# Substitutions in a minibinder against a Ceratobasidium theobromae protein

The target was a putative effector protein from Ceratobasidium theobromae.

Target sequence: MQLINFLAFVGTSFLALGGVQAAENFRATCKDIKLKSNTVLQASCQKADGKYSSSSLDLNKCIVNNNWKLQCQANGNFGNSCRNCSYQDFGALYCYCDPGSNFASINLDTCIGNNNGQLFCFL

Starting minibinder sequence: QNQQQEQQMQELNAQMEAVLKRMEEVKANADGSLTEQQKQELQQKLEKQFEELKAQYEKVKAQ

Predicted structure:
């Protein structure tokens, strides 16, 4: 009855790409994740040698606001139209976005990776 | 802080994540069954549910 839906979730691209270095699932190799200045993601991310380094990434480089739908897009500049942004521990960024200060969210695991201790836009 | 607090926060996080997923499904309206008014009404209801869960999460976190 739900087997097709279960298989689709298990077969998500990021699980199939689990063999790619820590590039896709930054939460698996980063800790102390927080949002600063509305748009800046900060975290302590693991390097190839196992040590952690501090990294910051301006999410304007990674995310666009398309009519209250946050999506991964290079230099999408979502911060121009989104405010009161927050990060939740399950990987979500959520904001109130123009027009009308409406709620919008995105799972950052789809857009953000860790390359040798440095957060980057995985587009 | 304590194990009960962490358990409650994890449960609330799971509920919040489920609500966000439902919001994306409403916005996508993949089968086209929802009117724009119905999408707005469902979105507002889901946003209220999210804000209530967030408030509970913050209360538990502050204990």
């Amino acid at each position: 009855m739900q087997l097709i839906n279960f298989l689709a979730f298990v077969g998500t691209s990021f699980l199939a790409l689990g063999g790619v270095q820590a590039a896709e699932n930054f939460r698996a190799t980063c800790k102390d994740i927080k949002l600063k200045s509305n748009t800046v993601l900060q975290a302590s991310c693991q390097k190839a040698d196992g040590k952690y380094s501090s990294s910051s990434l301006d999410l304007n480089k990674c995310i666009v606001n398309n009519n209250w739908k946050l999506q991964c897009q290079a230099n999408g500049n979502f911060g121009n139209s989104c405010r009161n942004c927050s990060y939740q521990d399950f990987g979500a960024l959520y904001c109130y976005c123009d027009p009308g200060s409406n709620f919008a969210s995105i799972n950052l695991d789809t857009c953000i990776g860790n390359n040798n201790g440095q957060l980057f836009c995985f587009l | 802080q304590n194990q009960q607090q962490e358990q409650q926060m994890q449960e609330l996080n799971a509920q919040m994540e489920a609500v966000l997923k439902r919001m994306e499904e409403v916005k996508a309206n993949a089968d086209g069954s929802l009117t724009e008014q119905q999408k707005q009404e469902l979105q507002q209801k889901l946003e209220k549910q999210f804000e209530e869960l967030k408030a509970q999460y913050e209360k538990v976190k502050a204990q």

All structures and binding outcomes here were computed, and none rests on a measured affinity.

## 1. E17A

In the starting binder, E17 on helix 1 rested against target F90. Replacing it with alanine left predicted binding about the same. A17 still touched F90, suggesting that this contact did not need the carboxylate. Elsewhere, binder K61 gained a salt bridge to target D89, and binder N13 lost its hydrogen bond to target Q88. The starting design remained the parent sequence.

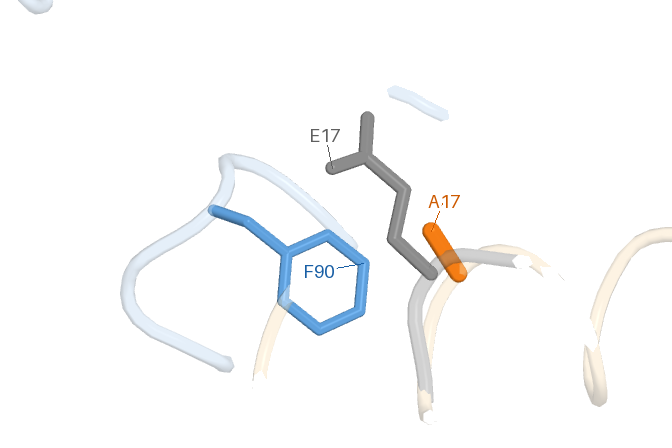
E17A beside target F90, with the old side chain in gray, the new one in orange and the target in blue. The close-ups each come from a single predicted structure, whose polar contacts are dashed; the text goes by what most predictions agree on, which may be fewer bonds.

## 2. N13Q/E17T

Binder N13 and E17 both lay against target F90, and N13 also hydrogen-bonded to target Q88. The calculation had no clear preference between N13Q/E17T and the parent sequence, which was kept. Q13 retained the F90 contact without the hydrogen bond, T17 only grazed F90, and binder L20 left target S105. A hydrogen bond from binder K54 to target Y94 and a salt bridge from binder K61 to target D89 may have offset these losses.

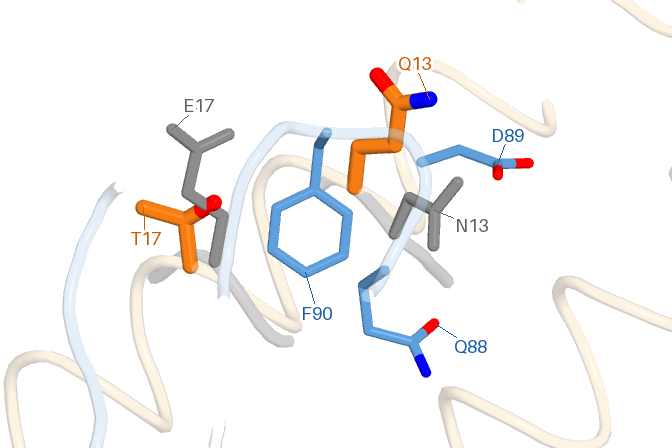
N13Q/E17T with target Q88, D89 and F90.

## 3. M16L/K54Q

This design changed M16 on helix 1, which contacted target Q88 and F90, and K54 on helix 2, which leaned on target Y94. It was a poorer predicted binder and was dropped. No reliable binding geometry emerged, so contacts could not explain the result, though branched leucine may have lacked methionine's reach.

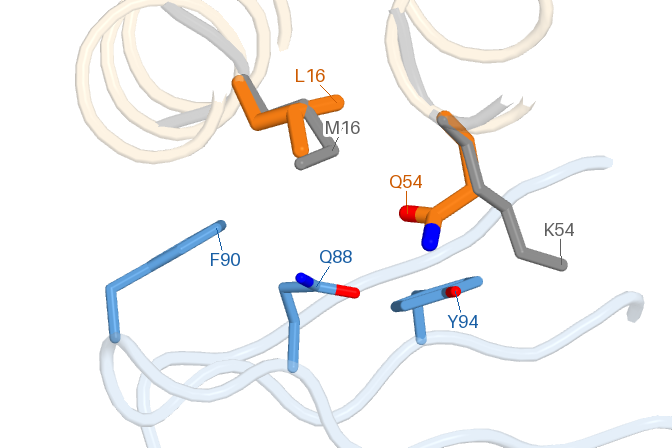
M16L/K54Q overlaid on the parent pose, with target Q88, F90 and Y94.

## 4. L20F/Y57V

Binder L20 sat among target F90, F103 and S105, while Y57 on helix 2 hydrogen-bonded to target D89. L20F/Y57V was predicted to diminish binding and was set aside. Its placement on the target was uncertain. Phenylalanine may have crowded the leucine site, and valine had no hydroxyl to offer D89, but these effects were not separated.

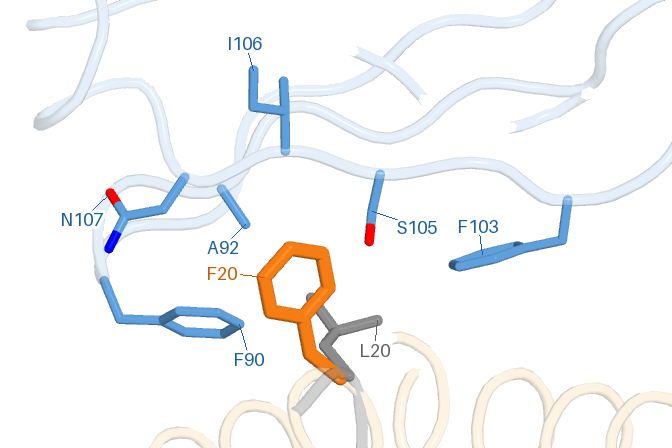
L20F overlaid on the parent pose, near target F90, A92, F103 and S105.

## 5. E47K/K54Y

Both substitutions fell on helix 2, where E47 lay against target F103 and K54 against target Y94. The calculation disfavored the pair, and the parent sequence stood. Without a dependable model of the complex, the loss could not be assigned to either the charge reversal or the added ring.

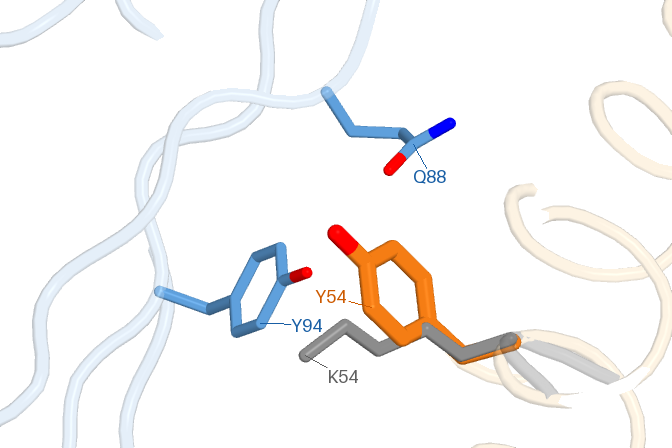
K54Y overlaid on the parent pose, with target Q88 and Y94.

## 6. L20Y/E51F

Aromatic residues replaced binder L20, which touched target F90, F103 and S105, and binder E51, whose hydrogen bond linked helix 2 to target Y96. The design was predicted to bind more weakly and was not kept. It had no well-defined bound position. Excess bulk at position 20 was again a possible cause, as was phenylalanine's inability to replace the hydrogen bond to Y96.

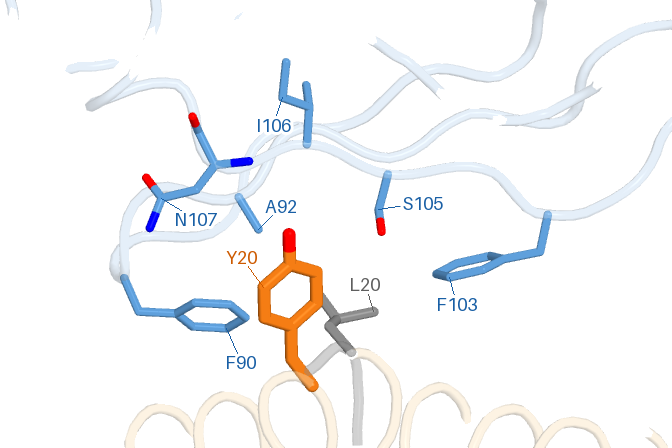
L20Y near target F90, A92, F103 and S105.

## 7. M23I/A28E

On helix 1, M23 contacted target F103, whereas A28 had no consistent partner on the target. M23I/A28E was predicted to boost binding and became the parent sequence.

I23 kept the F103 contact, and E28 formed a salt bridge with target K69. Binder K61 also paired with target D89, while binder N13 lost its hydrogen bond to target Q88. The added charge pairing was a plausible source of the gain, although the less flexible isoleucine may also have suited the F103 ring. Neither substitution was tested alone.

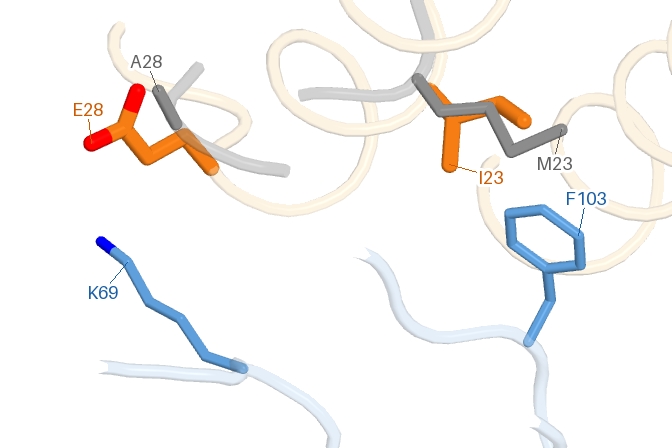
M23I/A28E with target K69 and F103.

## 8. M16T/L20Q

Polar residues replaced binder M16, which touched target Q88 and F90, and binder L20, which touched target F90, F103 and S105. The substitutions were predicted to destabilize the complex and were discarded.

T16 reached only F90. Q20 stayed against S105 and hydrogen-bonded to it, but lost both aromatic partners. Binder E24 also gained hydrogen bonds to the side chain and backbone of S105. These polar contacts apparently did not repay the loss of nonpolar packing, perhaps because polar groups must give up water to form them.

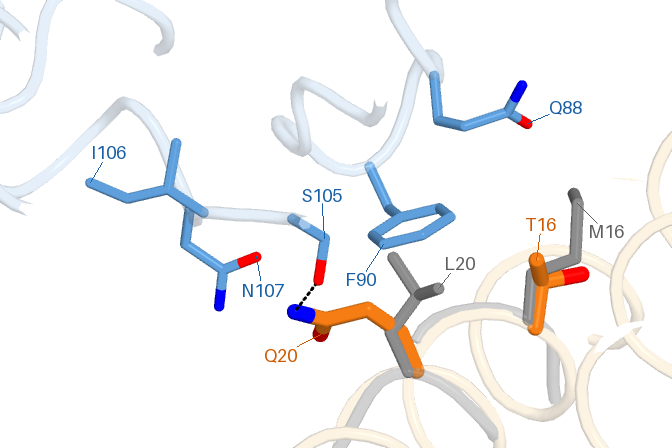
M16T/L20Q with the parent binder overlaid on the new pose, near target Q88, F90 and S105.

## 9. E24I

E24 on helix 1 only brushed target S105 in the parent sequence. With isoleucine there, the design was a poorer predicted binder and was dropped. I24 made no lasting target contact. So slight an original contact explained little, but glutamate could accept a hydrogen bond from serine and tolerate exposure to water, and isoleucine was suited to neither role.

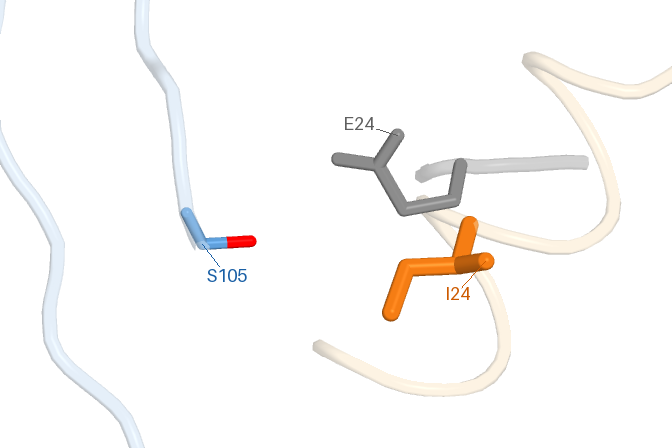
E24I beside target S105.

## 10. E24Y/K27Y

Tyrosines replaced binder E24, at the edge of target S105, and binder K27, which hydrogen-bonded to the backbone of target W68 and F103. Weaker binding was predicted, so the parent sequence stayed. The binder could not be placed with confidence. The bulky rings may have fitted poorly on this polar stretch of helix 1.

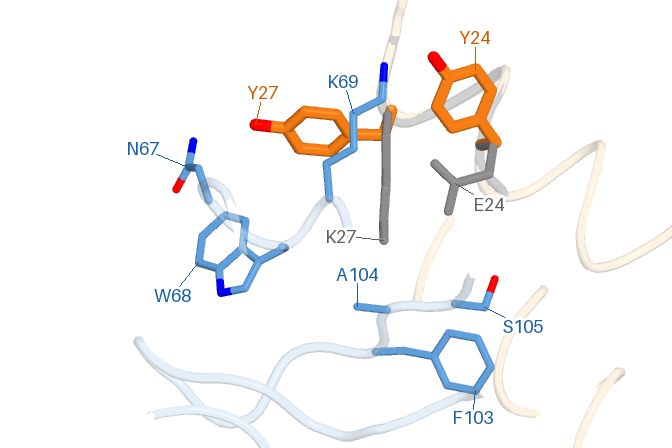
E24Y/K27Y overlaid on the parent pose, near target W68, K69, F103 and S105.

## 11. E47V

Binder E47 held a charged side chain against the ring of target F103. The single substitution E47V was predicted to bind far more tightly, and it joined M23I/A28E in the parent sequence.

V47 contacted the same ring. Binder N13 regained its hydrogen bond to target Q88, while target D89 lost its salt bridge with binder K61 and its packing with binder Y57, whose hydrogen bond remained. The likely reason for the large gain was a better chemical match, since valine could cover the phenyl ring without the cost of partly burying a carboxylate.

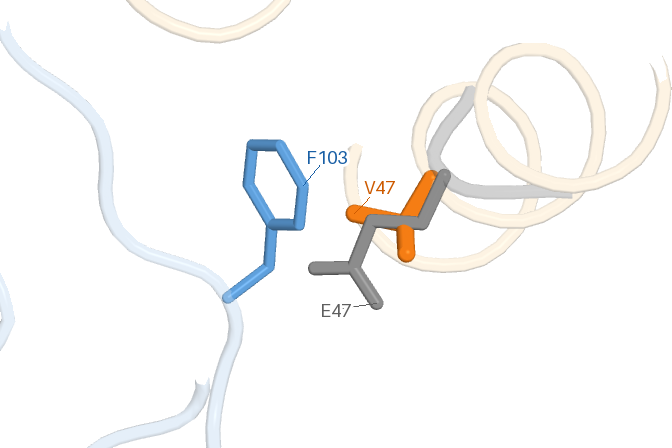
E47V beside target F103.

## 12. L20F/F50Y

Binder L20 contacted target F90, F103 and S105, and F50 on helix 2 nestled against target Y94 and F103. L20F/F50Y was strongly disfavored by the calculation and was not carried forward. No trustworthy pose was obtained. As in designs 4 and 6, a ring at position 20 may have been too large, and the hydroxyl added at position 50 may have lacked room or a partner.

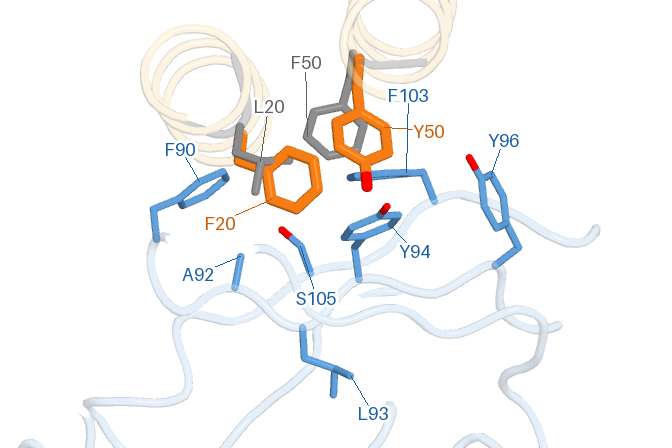
L20F/F50Y overlaid on the parent pose, near target F90, Y94, F103 and S105.

## 13. E17G/F50Y

Here F50Y, at the contact with target Y94 and F103, was combined with glycine in place of binder E17, which touched target F90. The pair was predicted to diminish binding greatly and was rejected. The bound arrangement was again unresolved. A large loss in both F50Y designs cast suspicion on the hydroxyl, but glycine tends to weaken helices and could also have contributed.

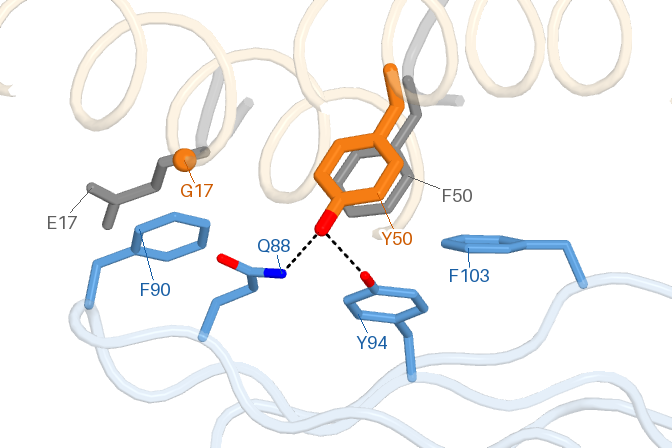
E17G/F50Y with target Q88, F90, Y94 and F103.

## 14. K27N/Y57H

Binder K27 donated hydrogen bonds to the backbone of target W68 and F103, and binder Y57 bonded to target D89. K27N/Y57H was predicted to bind more weakly, leaving the parent sequence unchanged.

N27 preserved the backbone bonds and also rested on W68, while binder Q43 gained contacts with target N102 and the F103 backbone. However, H57 only skimmed target Q88 and D89, and binder N13 lost its bond to Q88. Histidine was probably too short to replace tyrosine at that end of the interface.

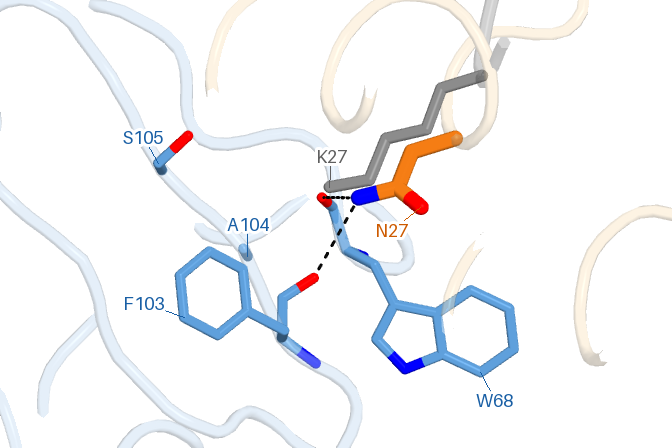
K27N with target W68, F103, A104 and S105.

## 15. K27I/F50M

This design replaced binder K27, bonded to the target backbone at W68 and F103, and binder F50, set against target Y94 and F103. The calculation disfavored it, and it was dropped.

I27 had no stable target contact, and M50 kept only Y94. Binder V47 gained contact with target Y96, but binder L20 left target S105 and binder E28 lost its salt bridge to target K69. Reduced coverage of F103 and the missing polar links may both have mattered.

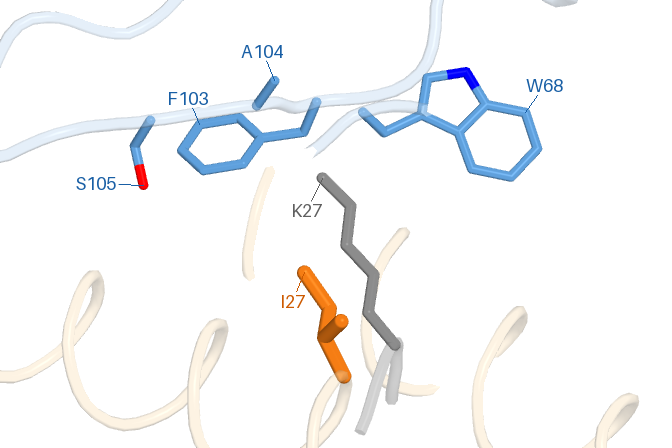
K27I with target W68, F103, A104 and S105.

## 16. K27Q/Q43K

Glutamine replaced binder K27, the partner of the target backbone at W68 and F103, and lysine replaced Q43 on helix 2, which had no persistent target contact. K27Q/Q43K was predicted to stabilize the complex and was kept.

Q27 made only glancing contact with target N67 and W68. K43 lay along target F103 and hydrogen-bonded to its backbone and to target N102, which also gained a bond from binder Q40. Lysine's long aliphatic stem and terminal amine seemed well matched to a ring flanked by hydrogen-bond acceptors. K43 may have taken over part of K27's role, although its effect was not isolated.

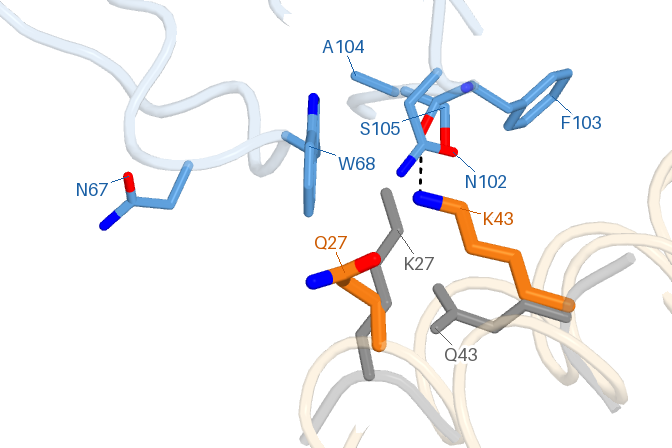
K27Q/Q43K near target N67, W68, N102 and F103.

## The final design and what the predictions favored

Design 16, carrying M23I/K27Q/A28E/Q43K/E47V, was the best overall. It was a far better predicted binder than the starting design, and its interface was modelled with confidence.

Final sequence: QNQQQEQQMQELNAQMEAVLKRIEEVQENADGSLTEQQKQELKQKLVKQFEELKAQYEKVKAQ

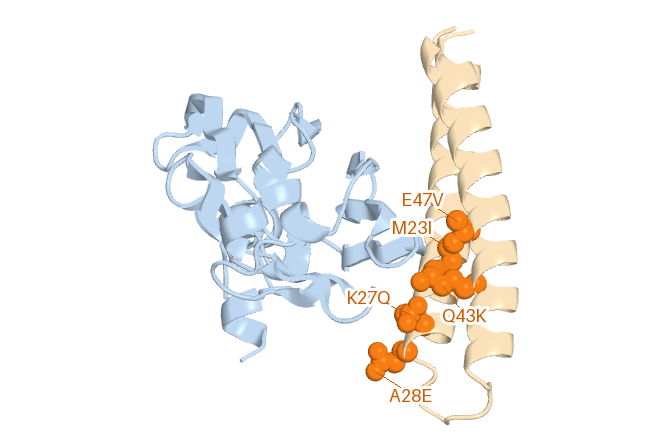
The final complex, with the target in pale blue, the binder in pale orange and the side chains of M23I/K27Q/A28E/Q43K/E47V as orange spheres.

The predictions favored nonpolar side chains over the target's aromatic surface: binder M16 and L20 on target F90, I23 and V47 on target F103, and F50 against target Y94 and F103. The clearest single lesson was to use compact, hydrophobic valine instead of glutamate at position 47.

Around that patch, the favored design used polar partners. Binder E28 paired with target K69, K43 and Q40 with target N102, E24 with target S105, E51 with target Y96, N13 and K54 with target Q88, and Y57 with target D89. Binder position 17 tolerated alanine, and position 27 could give up lysine when K43 was present.

The calculations argued against isoleucine at binder position 24. They also disfavored designs with aromatic residues or glutamine at 20, tyrosine or methionine at 50, or shorter side chains at 57, though those warnings came only from paired substitutions.